Engineer: The surface our minibinder covers is a patch of strands, helices and loops on a Bacillota protein containing a pyruvate/ketoisovalerate oxidoreductase catalytic domain.

The target is: MLEMRIHGRGGQGVVTLAELLAKTALKAGQEAQTLPFFGVERRGAAVKAAVRFDSRPIKVRSLSYQPDILVLMHENLLSIGLDDGYAPDAFIVANGENPLPVSQKHWLVDAVGIAVRNDLVYGGEPFINVPMLGALSRILDLPFSLVEETIQEQWSGPKAVPNIAAAKEAYEAVRQIEGGGSHA

The 69-residue starting binder is: MRLIRFDNYIEIVEFAEAEVRAEIERHGGDAEAALRAIPDTRFIDSSGRYYRLAFEDGWIVVEPASPDQ

Modelled complex:
Amino acid sequence: MLEMRIHGRGGQGVVTLAELLAKTALKAGQEAQTLPFFGVERRGAAVKAAVRFDSRPIKVRSLSYQPDILVLMHENLLSIGLDDGYAPDAFIVANGENPLPVSQKHWLVDAVGIAVRNDLVYGGEPFINVPMLGALSRILDLPFSLVEETIQEQWSGPKAVPNIAAAKEAYEAVRQIEGGGSHA
Amino acid sequence: MRLIRFDNYIEIVEFAEAEVRAEIERHGGDAEAALRAIPDTRFIDSSGRYYRLAFEDGWIVVEPASPDQ
Repeated sequence: MLEMRIHGRGGQGVVTLAELLAKTALKAGQEAQTLPFFGVERRGAAVKAAVRFDSRPIKVRSLSYQPDILVLMHENLLSIGLDDGYAPDAFIVANGENPLPVSQKHWLVDAVGIAVRNDLVYGGEPFINVPMLGALSRILDLPFSLVEETIQEQWSGPKAVPNIAAAKEAYEAVRQIEGGGSHA
Repeated sequence: MRLIRFDNYIEIVEFAEAEVRAEIERHGGDAEAALRAIPDTRFIDSSGRYYRLAFEDGWIVVEPASPDQ
């Protein structure tokens, strides 16, 4: 079983991301589960989601205390994300352009830039959930055709077009950063 | 008990998130007190699946439910 925990704040589309990613994995023949949860962090309301993947039915329905993958909707959630706990070999996926100051392996994608370039800005707010869906789908080896199907089911007609383009740009742009502190 | 219908699970959780956030704020960050202040609610998606709010280990979660529980 592969376990992911997504960190965000209210209105950042954490739950949308979690659900669309799970649907994409289900289309690929995997079992998948989402568990969104709400509470308070040190600086206000927090939104998190557990997402689990397996080849077999998932019987776990607990909160995510030791994820294998830590997802940060913004790089400024790094300290909060690390404080909540993670598995020994966990890696990080973050919305951002610059390598994180961490020893863990991590992936980066500029989800804000992608959202802006694809006209996914509403009320001055870039919608980064779909770019992050594209990036995470690449990392999980999910075929982009299934990401496209998932998006078409969520947004009908013309609304699907910019979301598919943003997901594809992110799918192609996400890049891995090796962890710091490499030793011989 | 409130029964609220949505087209899909994403809409259910986005609505729940907004209401829960507002209620936690009214209770000074006390999530358990906030949940008690929210009317007993069942959400239903277009597939006929039911969901409810519950309290787990300091957090409010959206979980599967029956129509009567």

Analyst: The binder meets that patch mainly through its first helix and fourth strand. All structures and outcomes here are computed predictions, not laboratory measurements.

Engineer: Each step changes the running best, initially our starting binder. Would lysine in place of Arg21 make it stronger or weaker?

Analyst: Weaker, by prediction. The arginine, on the first helix, rests against target Gly10 and Ala45, while the lysine version has no reliable pose. Keeping the positive charge is apparently not enough.

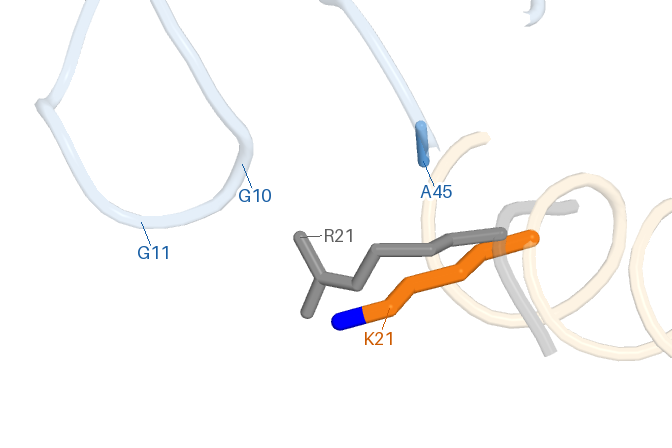
Lysine in place of Arg21 near target Gly10, Gly11 and Ala45, with the old side chain gray, the new orange and the target blue. In every panel, a dashed line is a polar contact in that particular model; only those that persist from model to model count as bonds in the text.

Engineer: Does alanine in place of Glu17 leave affinity intact?

Analyst: No, predicted affinity drops sharply. This helix glutamate hydrogen-bonds to the backbone of target Gly11 and touches target Phe38 and Val47. Alanine lacks both the reach and the acceptor, which may be why the binder's placement becomes uncertain.

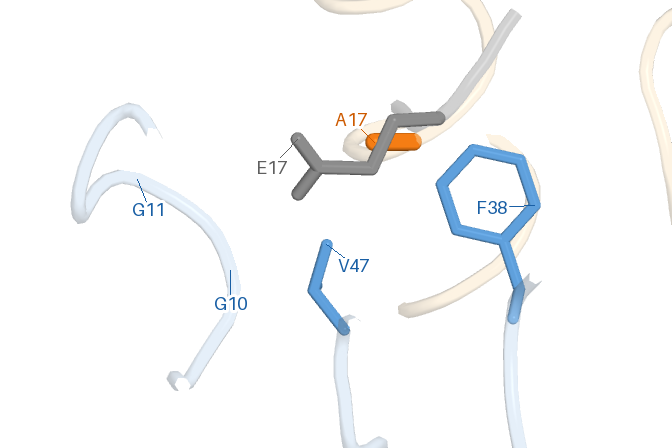
Alanine in place of Glu17, near target Gly10, Gly11, Phe38 and Val47.

Engineer: True or false: alanine in place of Ile10 would favor binding.

Analyst: False; it is predicted to disfavor binding greatly. From the helix, isoleucine nestles against target Thr16, Glu19 and Leu20. No dependable pose emerges with alanine, whose methyl group probably leaves that space unfilled.

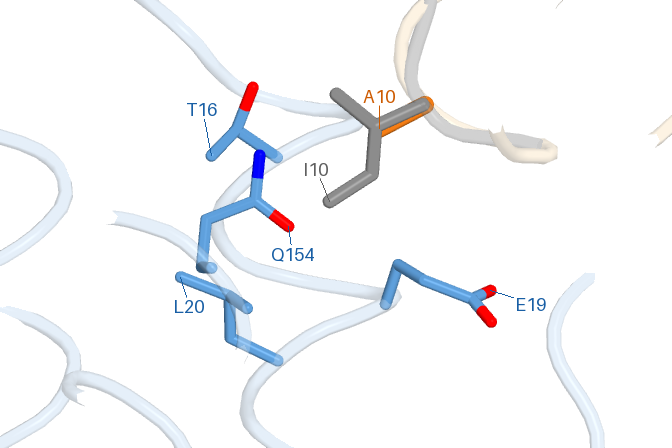
Alanine in place of Ile10, overlaid on the earlier pose beside target Thr16, Glu19, Leu20 and Gln154.

Engineer: With arginine in place of Glu63, is the binder stronger or weaker?

Analyst: Stronger in the prediction, so this becomes the running best. The glutamate, on the fourth strand, has no consistent target contact. Arginine reaches target Leu35 and hydrogen-bonds to the backbone of target Arg61. A long hydrogen-bond donor seems to suit this spot, although binder Glu56 loses touch with target Leu63.

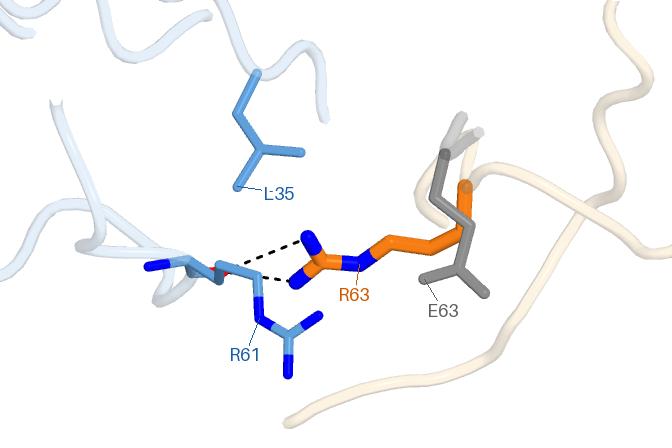
Arginine in place of Glu63, near target Leu35 and Arg61.

Engineer: Does affinity hold with lysine in place of Ile10?

Analyst: No, computed affinity falls. In the running best, isoleucine lies against target Glu19. Lysine might seem a natural partner for that acid, but there is no trustworthy pose to support such a pairing.

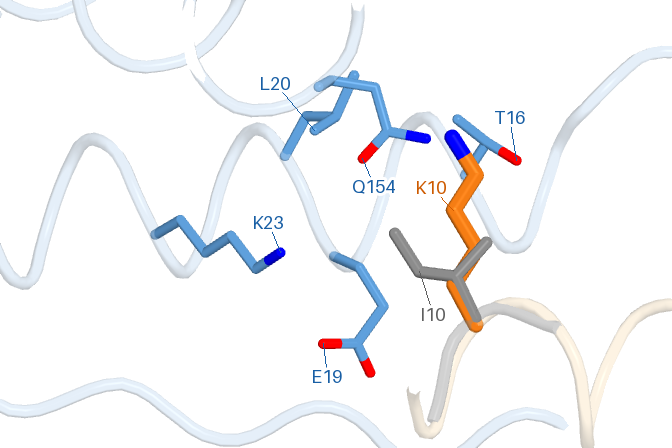
Lysine in place of Ile10, overlaid on the earlier pose beside target Thr16, Glu19, Leu20 and Lys23.

Engineer: True or false: phenylalanine in place of Val61 would help binding.

Analyst: False; modelled binding weakens. This strand valine touches target Phe37. Phenylalanine keeps that contact and adds target Leu35, but binder Val62 loses target Phe38, and binder Arg63 loses both its Leu35 contact and its hydrogen bond. The ring appears to gain room at its neighbors' expense.

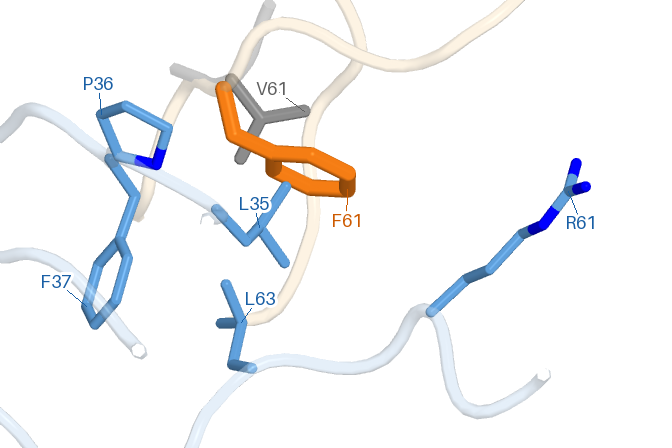
Phenylalanine in place of Val61, near target Leu35, Pro36, Phe37 and Arg61.

Engineer: And threonine in place of Val61: stronger or weaker?

Analyst: Stronger, as predicted, and it joins Arg63 in the running best. Threonine has nearly valine's shape and still meets target Phe37, while its hydroxyl allows a hydrogen bond to the backbone of target Pro36. That bond plausibly outweighs the packing lost between binder Trp59, Val62 and Arg63 and target Leu63, Phe38 and Leu35, respectively.

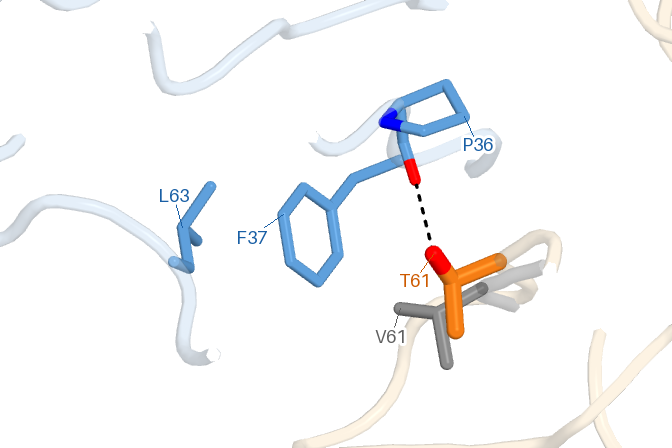
Threonine in place of Val61, near target Pro36, Phe37 and Leu63.

Engineer: Does aspartate in place of Glu14 preserve affinity?

Analyst: No, expected affinity falls steeply. Glutamate hydrogen-bonds from the helix to target Thr16, and with aspartate the binder cannot be placed reliably. The charge is the same, so being one carbon shorter is the likely problem.

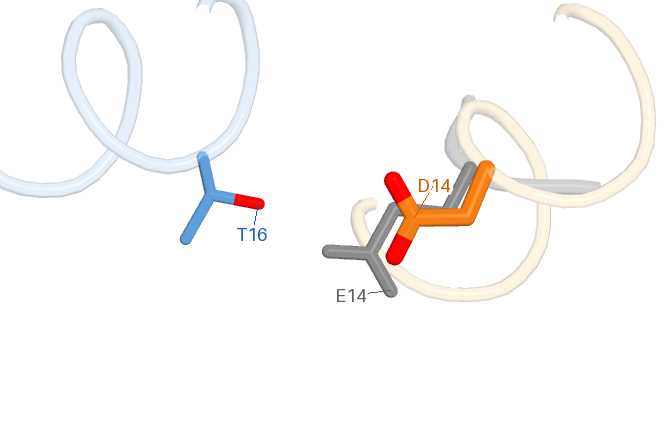
Aspartate in place of Glu14, near target Thr16.

Engineer: True or false: now that the binder carries Thr61, lysine in place of Ile10 would favor binding.

Analyst: False; predicted binding is again weaker. Isoleucine sits against target Thr16, Glu19 and Leu20, whereas lysine forms a salt bridge with target Asp68 in a different pose. That bridge belongs to another arrangement, so it is no evidence of improvement at the original site.

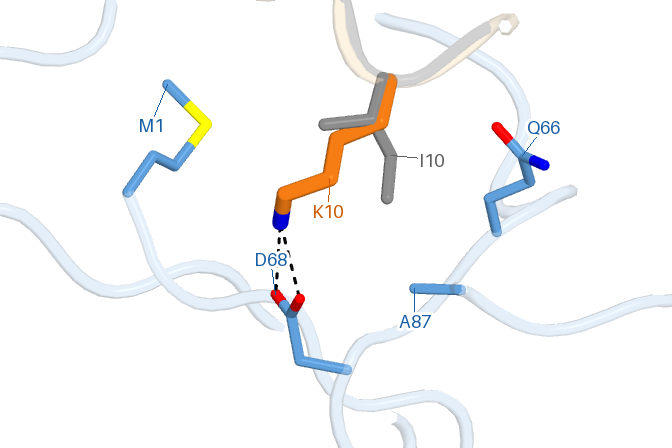
Lysine in place of Ile10, with the old binder overlaid on the new pose near target Met1, Gln66, Asp68 and Ala87.

Engineer: Would arginine in place of Trp59 give a stronger or weaker binder?

Analyst: Far weaker, the prediction says. This fourth-strand tryptophan spreads across target Phe37, Phe38, Gly39, Glu41, Ala46 and Lys48. Arginine yields no convincing pose, presumably because a flexible, charged chain cannot stand in for the broad ring.

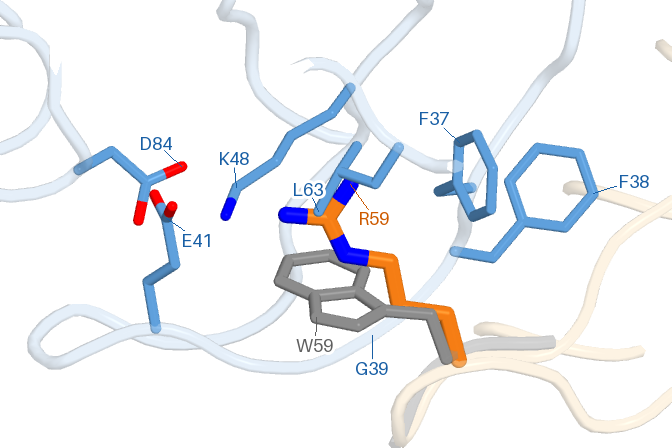
Arginine in place of Trp59, overlaid on the earlier pose beside target Phe37, Phe38, Gly39, Glu41 and Lys48.

Engineer: Is affinity intact with threonine in place of Ile60?

Analyst: No, modelled affinity drops a long way. Both residues touch target Phe38 and share a backbone hydrogen bond with it, so local contacts don't explain the loss. Elsewhere, binder Gly28, Ala31 and Trp59 gain contacts with target Arg42, Val40 and Leu63, respectively. However, binder Glu14 and Glu17 lose their hydrogen bonds, and Glu17 leaves target Val47, suggesting a shift that costs the helix its grip.

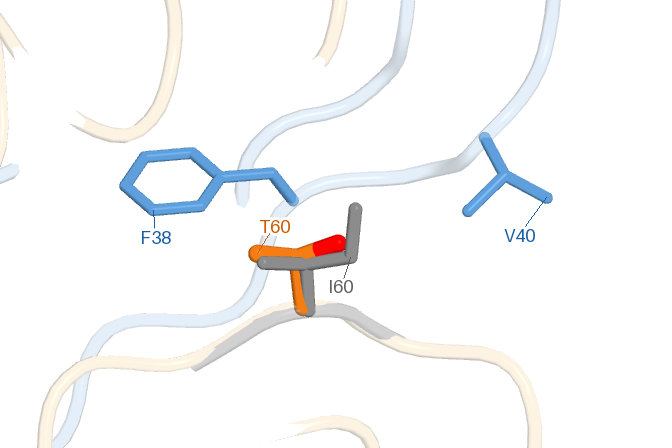
Threonine in place of Ile60, near target Phe38 and Val40.

Engineer: True or false: methionine in place of Ile24 would improve binding.

Analyst: False; predicted binding is about the same, so Ile24 stays. This helix position touches target Gly39, and methionine also reaches target Val40, with no evident benefit.

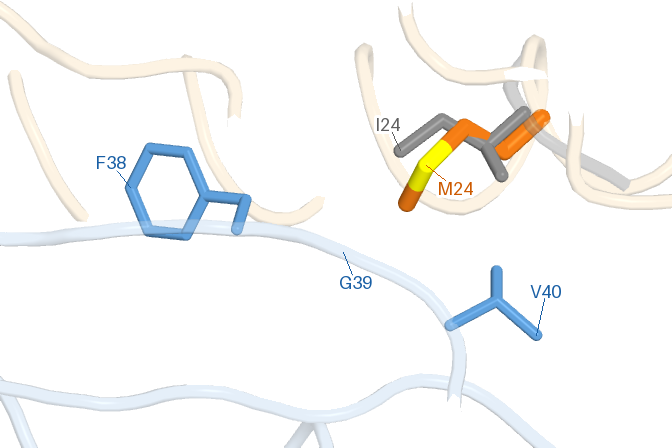
Methionine in place of Ile24, near target Phe38, Gly39 and Val40.

Engineer: Stronger or weaker with glutamate in place of Val13?

Analyst: Much weaker, as computed, with no settled pose. Valine faces target Val15 and Pro36 from the helix. Both are nonpolar, so a carboxylate there would probably shed water without finding a partner.

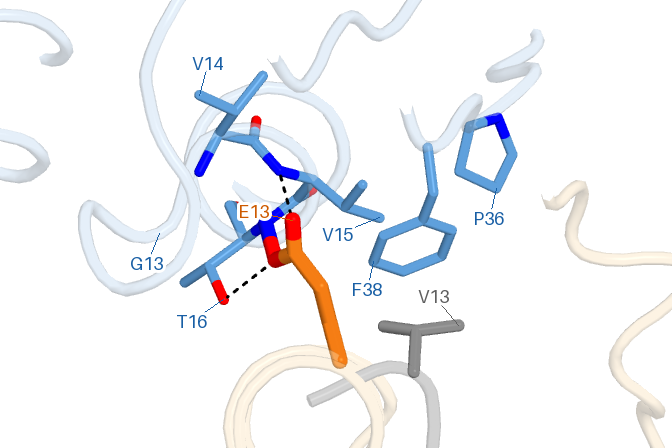
Glutamate in place of Val13, near target Val15, Thr16, Pro36 and Phe38.

Engineer: Does tryptophan in place of Glu17 maintain affinity?

Analyst: No, predicted affinity declines. The ring keeps contact with target Phe38 and Val47 and adds Ala45 and Ala46, but the bond to target Gly11 disappears, and binder Arg21 loses target Gly10 and Ala45. Together with the alanine result, this suggests that bulk only partly replaces the hydrogen bond.

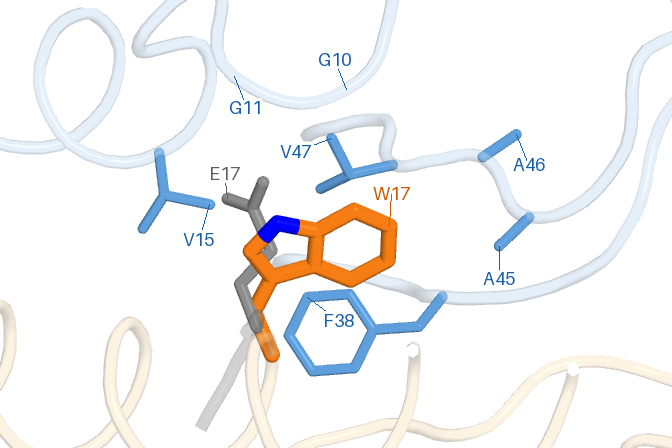
Tryptophan in place of Glu17, near target Gly11, Phe38, Ala45, Ala46 and Val47.

Engineer: True or false: leucine in place of Ile60 would favor binding.

Analyst: False; it is expected to hurt binding badly. Isoleucine lies against target Phe38 and pairs with its backbone, while leucine leaves the pose unresolved. Leucine keeps the nonpolar character and threonine the branching next to the backbone, so this strand position may need both.

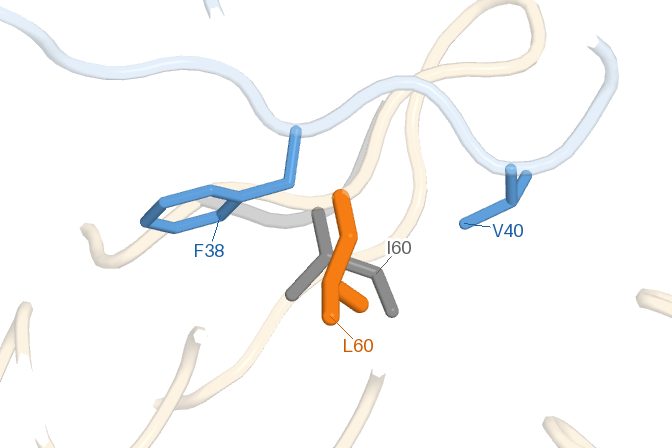
Leucine in place of Ile60, near target Phe38 and Val40.

Engineer: Would you call leucine in place of Arg21 stronger or weaker?

Analyst: Stronger, by prediction, and it is carried forward with Thr61 and Arg63. Leucine gives up arginine's contact with target Gly10 but keeps Ala45. The contacts alone don't explain the gain, though given lysine's result, a compact nonpolar group may suit that alanine better than a long charged one.

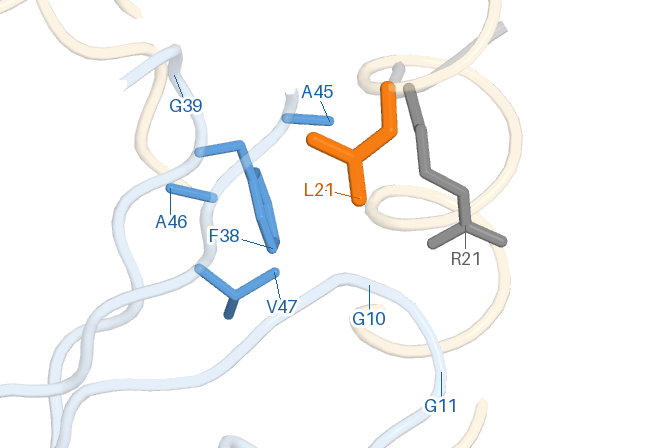
Leucine in place of Arg21, near target Gly10, Phe38, Ala45 and Val47.

Engineer: Does isoleucine in place of Trp59 leave affinity intact?

Analyst: No, computed affinity drops heavily. Isoleucine retains target Phe37, Phe38 and Gly39 and adds Leu63, but misses Glu41, Ala46 and Lys48. Although binder Leu21 gains target Val47, binder Ile24 loses target Gly39, and binder Thr61 loses its hydrogen bond. Being nonpolar seems insufficient without tryptophan's breadth.

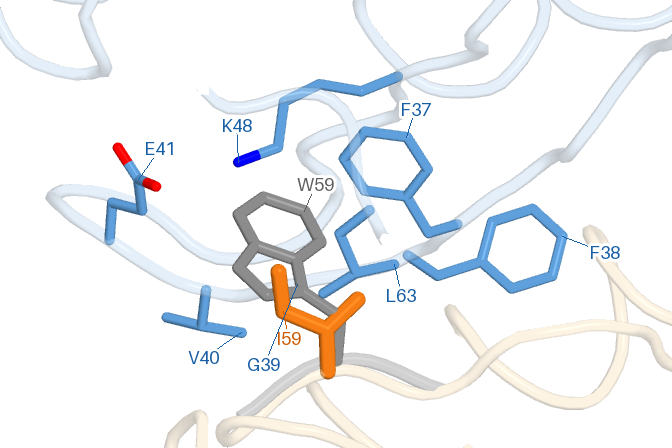
Isoleucine in place of Trp59, near target Phe37, Phe38, Gly39, Glu41, Lys48 and Leu63.

Engineer: True or false: alanine in place of Arg52 would aid binding.

Analyst: False; modelled binding is essentially unaffected, and Arg52 stays. Neither residue at this third-strand position holds a lasting target contact. Binder Ile60 loses its packing against target Phe38, without apparent cost.

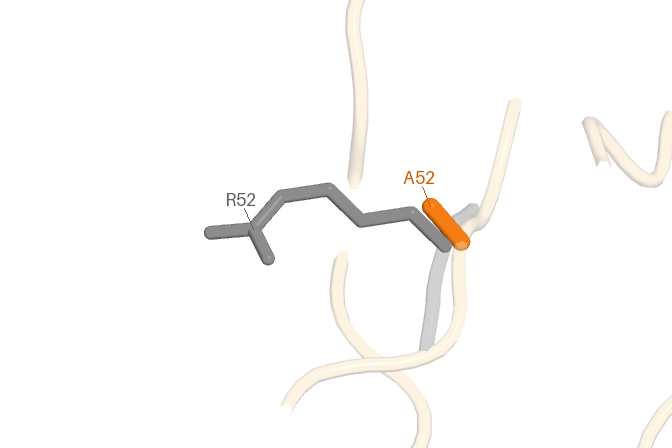
Alanine in place of Arg52, with no target residue close enough to draw.

Engineer: Which design is best overall?

Analyst: The one with leucine in place of Arg21, threonine in place of Val61 and arginine in place of Glu63. Its interface is confidently modelled, and it is predicted to bind far better than the start.

Its sequence is: MRLIRFDNYIEIVEFAEAEVLAEIERHGGDAEAALRAIPDTRFIDSSGRYYRLAFEDGWITVRPASPDQ

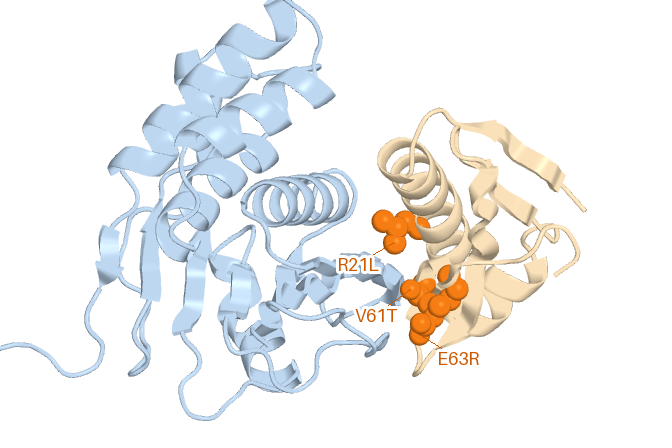
The final complex, with the target pale blue, the binder pale orange and the side chains that differ from the start as orange spheres.

Engineer: So what does this target want from a binder?

Analyst: On the binder's fourth strand, the predictions favor the broad ring of Trp59, the branched, nonpolar Ile60 paired with target Phe38, and the small hydroxyl-bearing Thr61 bonded to target Pro36. They also favor Arg63, though the reason is less secure: in the final design it rests against the like-charged target Arg61 without its earlier hydrogen bond.

On the binder's helix, they favor nonpolar Ile10, Val13 and Leu21, with Glu14 and Glu17 long enough to hydrogen-bond to target Thr16 and the backbone of target Gly11. Binder positions 24 and 52 each tolerate the one change tried.

The predictions argue against putting charge on the nonpolar anchors, shortening those glutamates or Ile10, and adding large rings at binder positions 17 or 61. Even close substitutes, such as leucine for Ile60, can be costly in the modelled interface.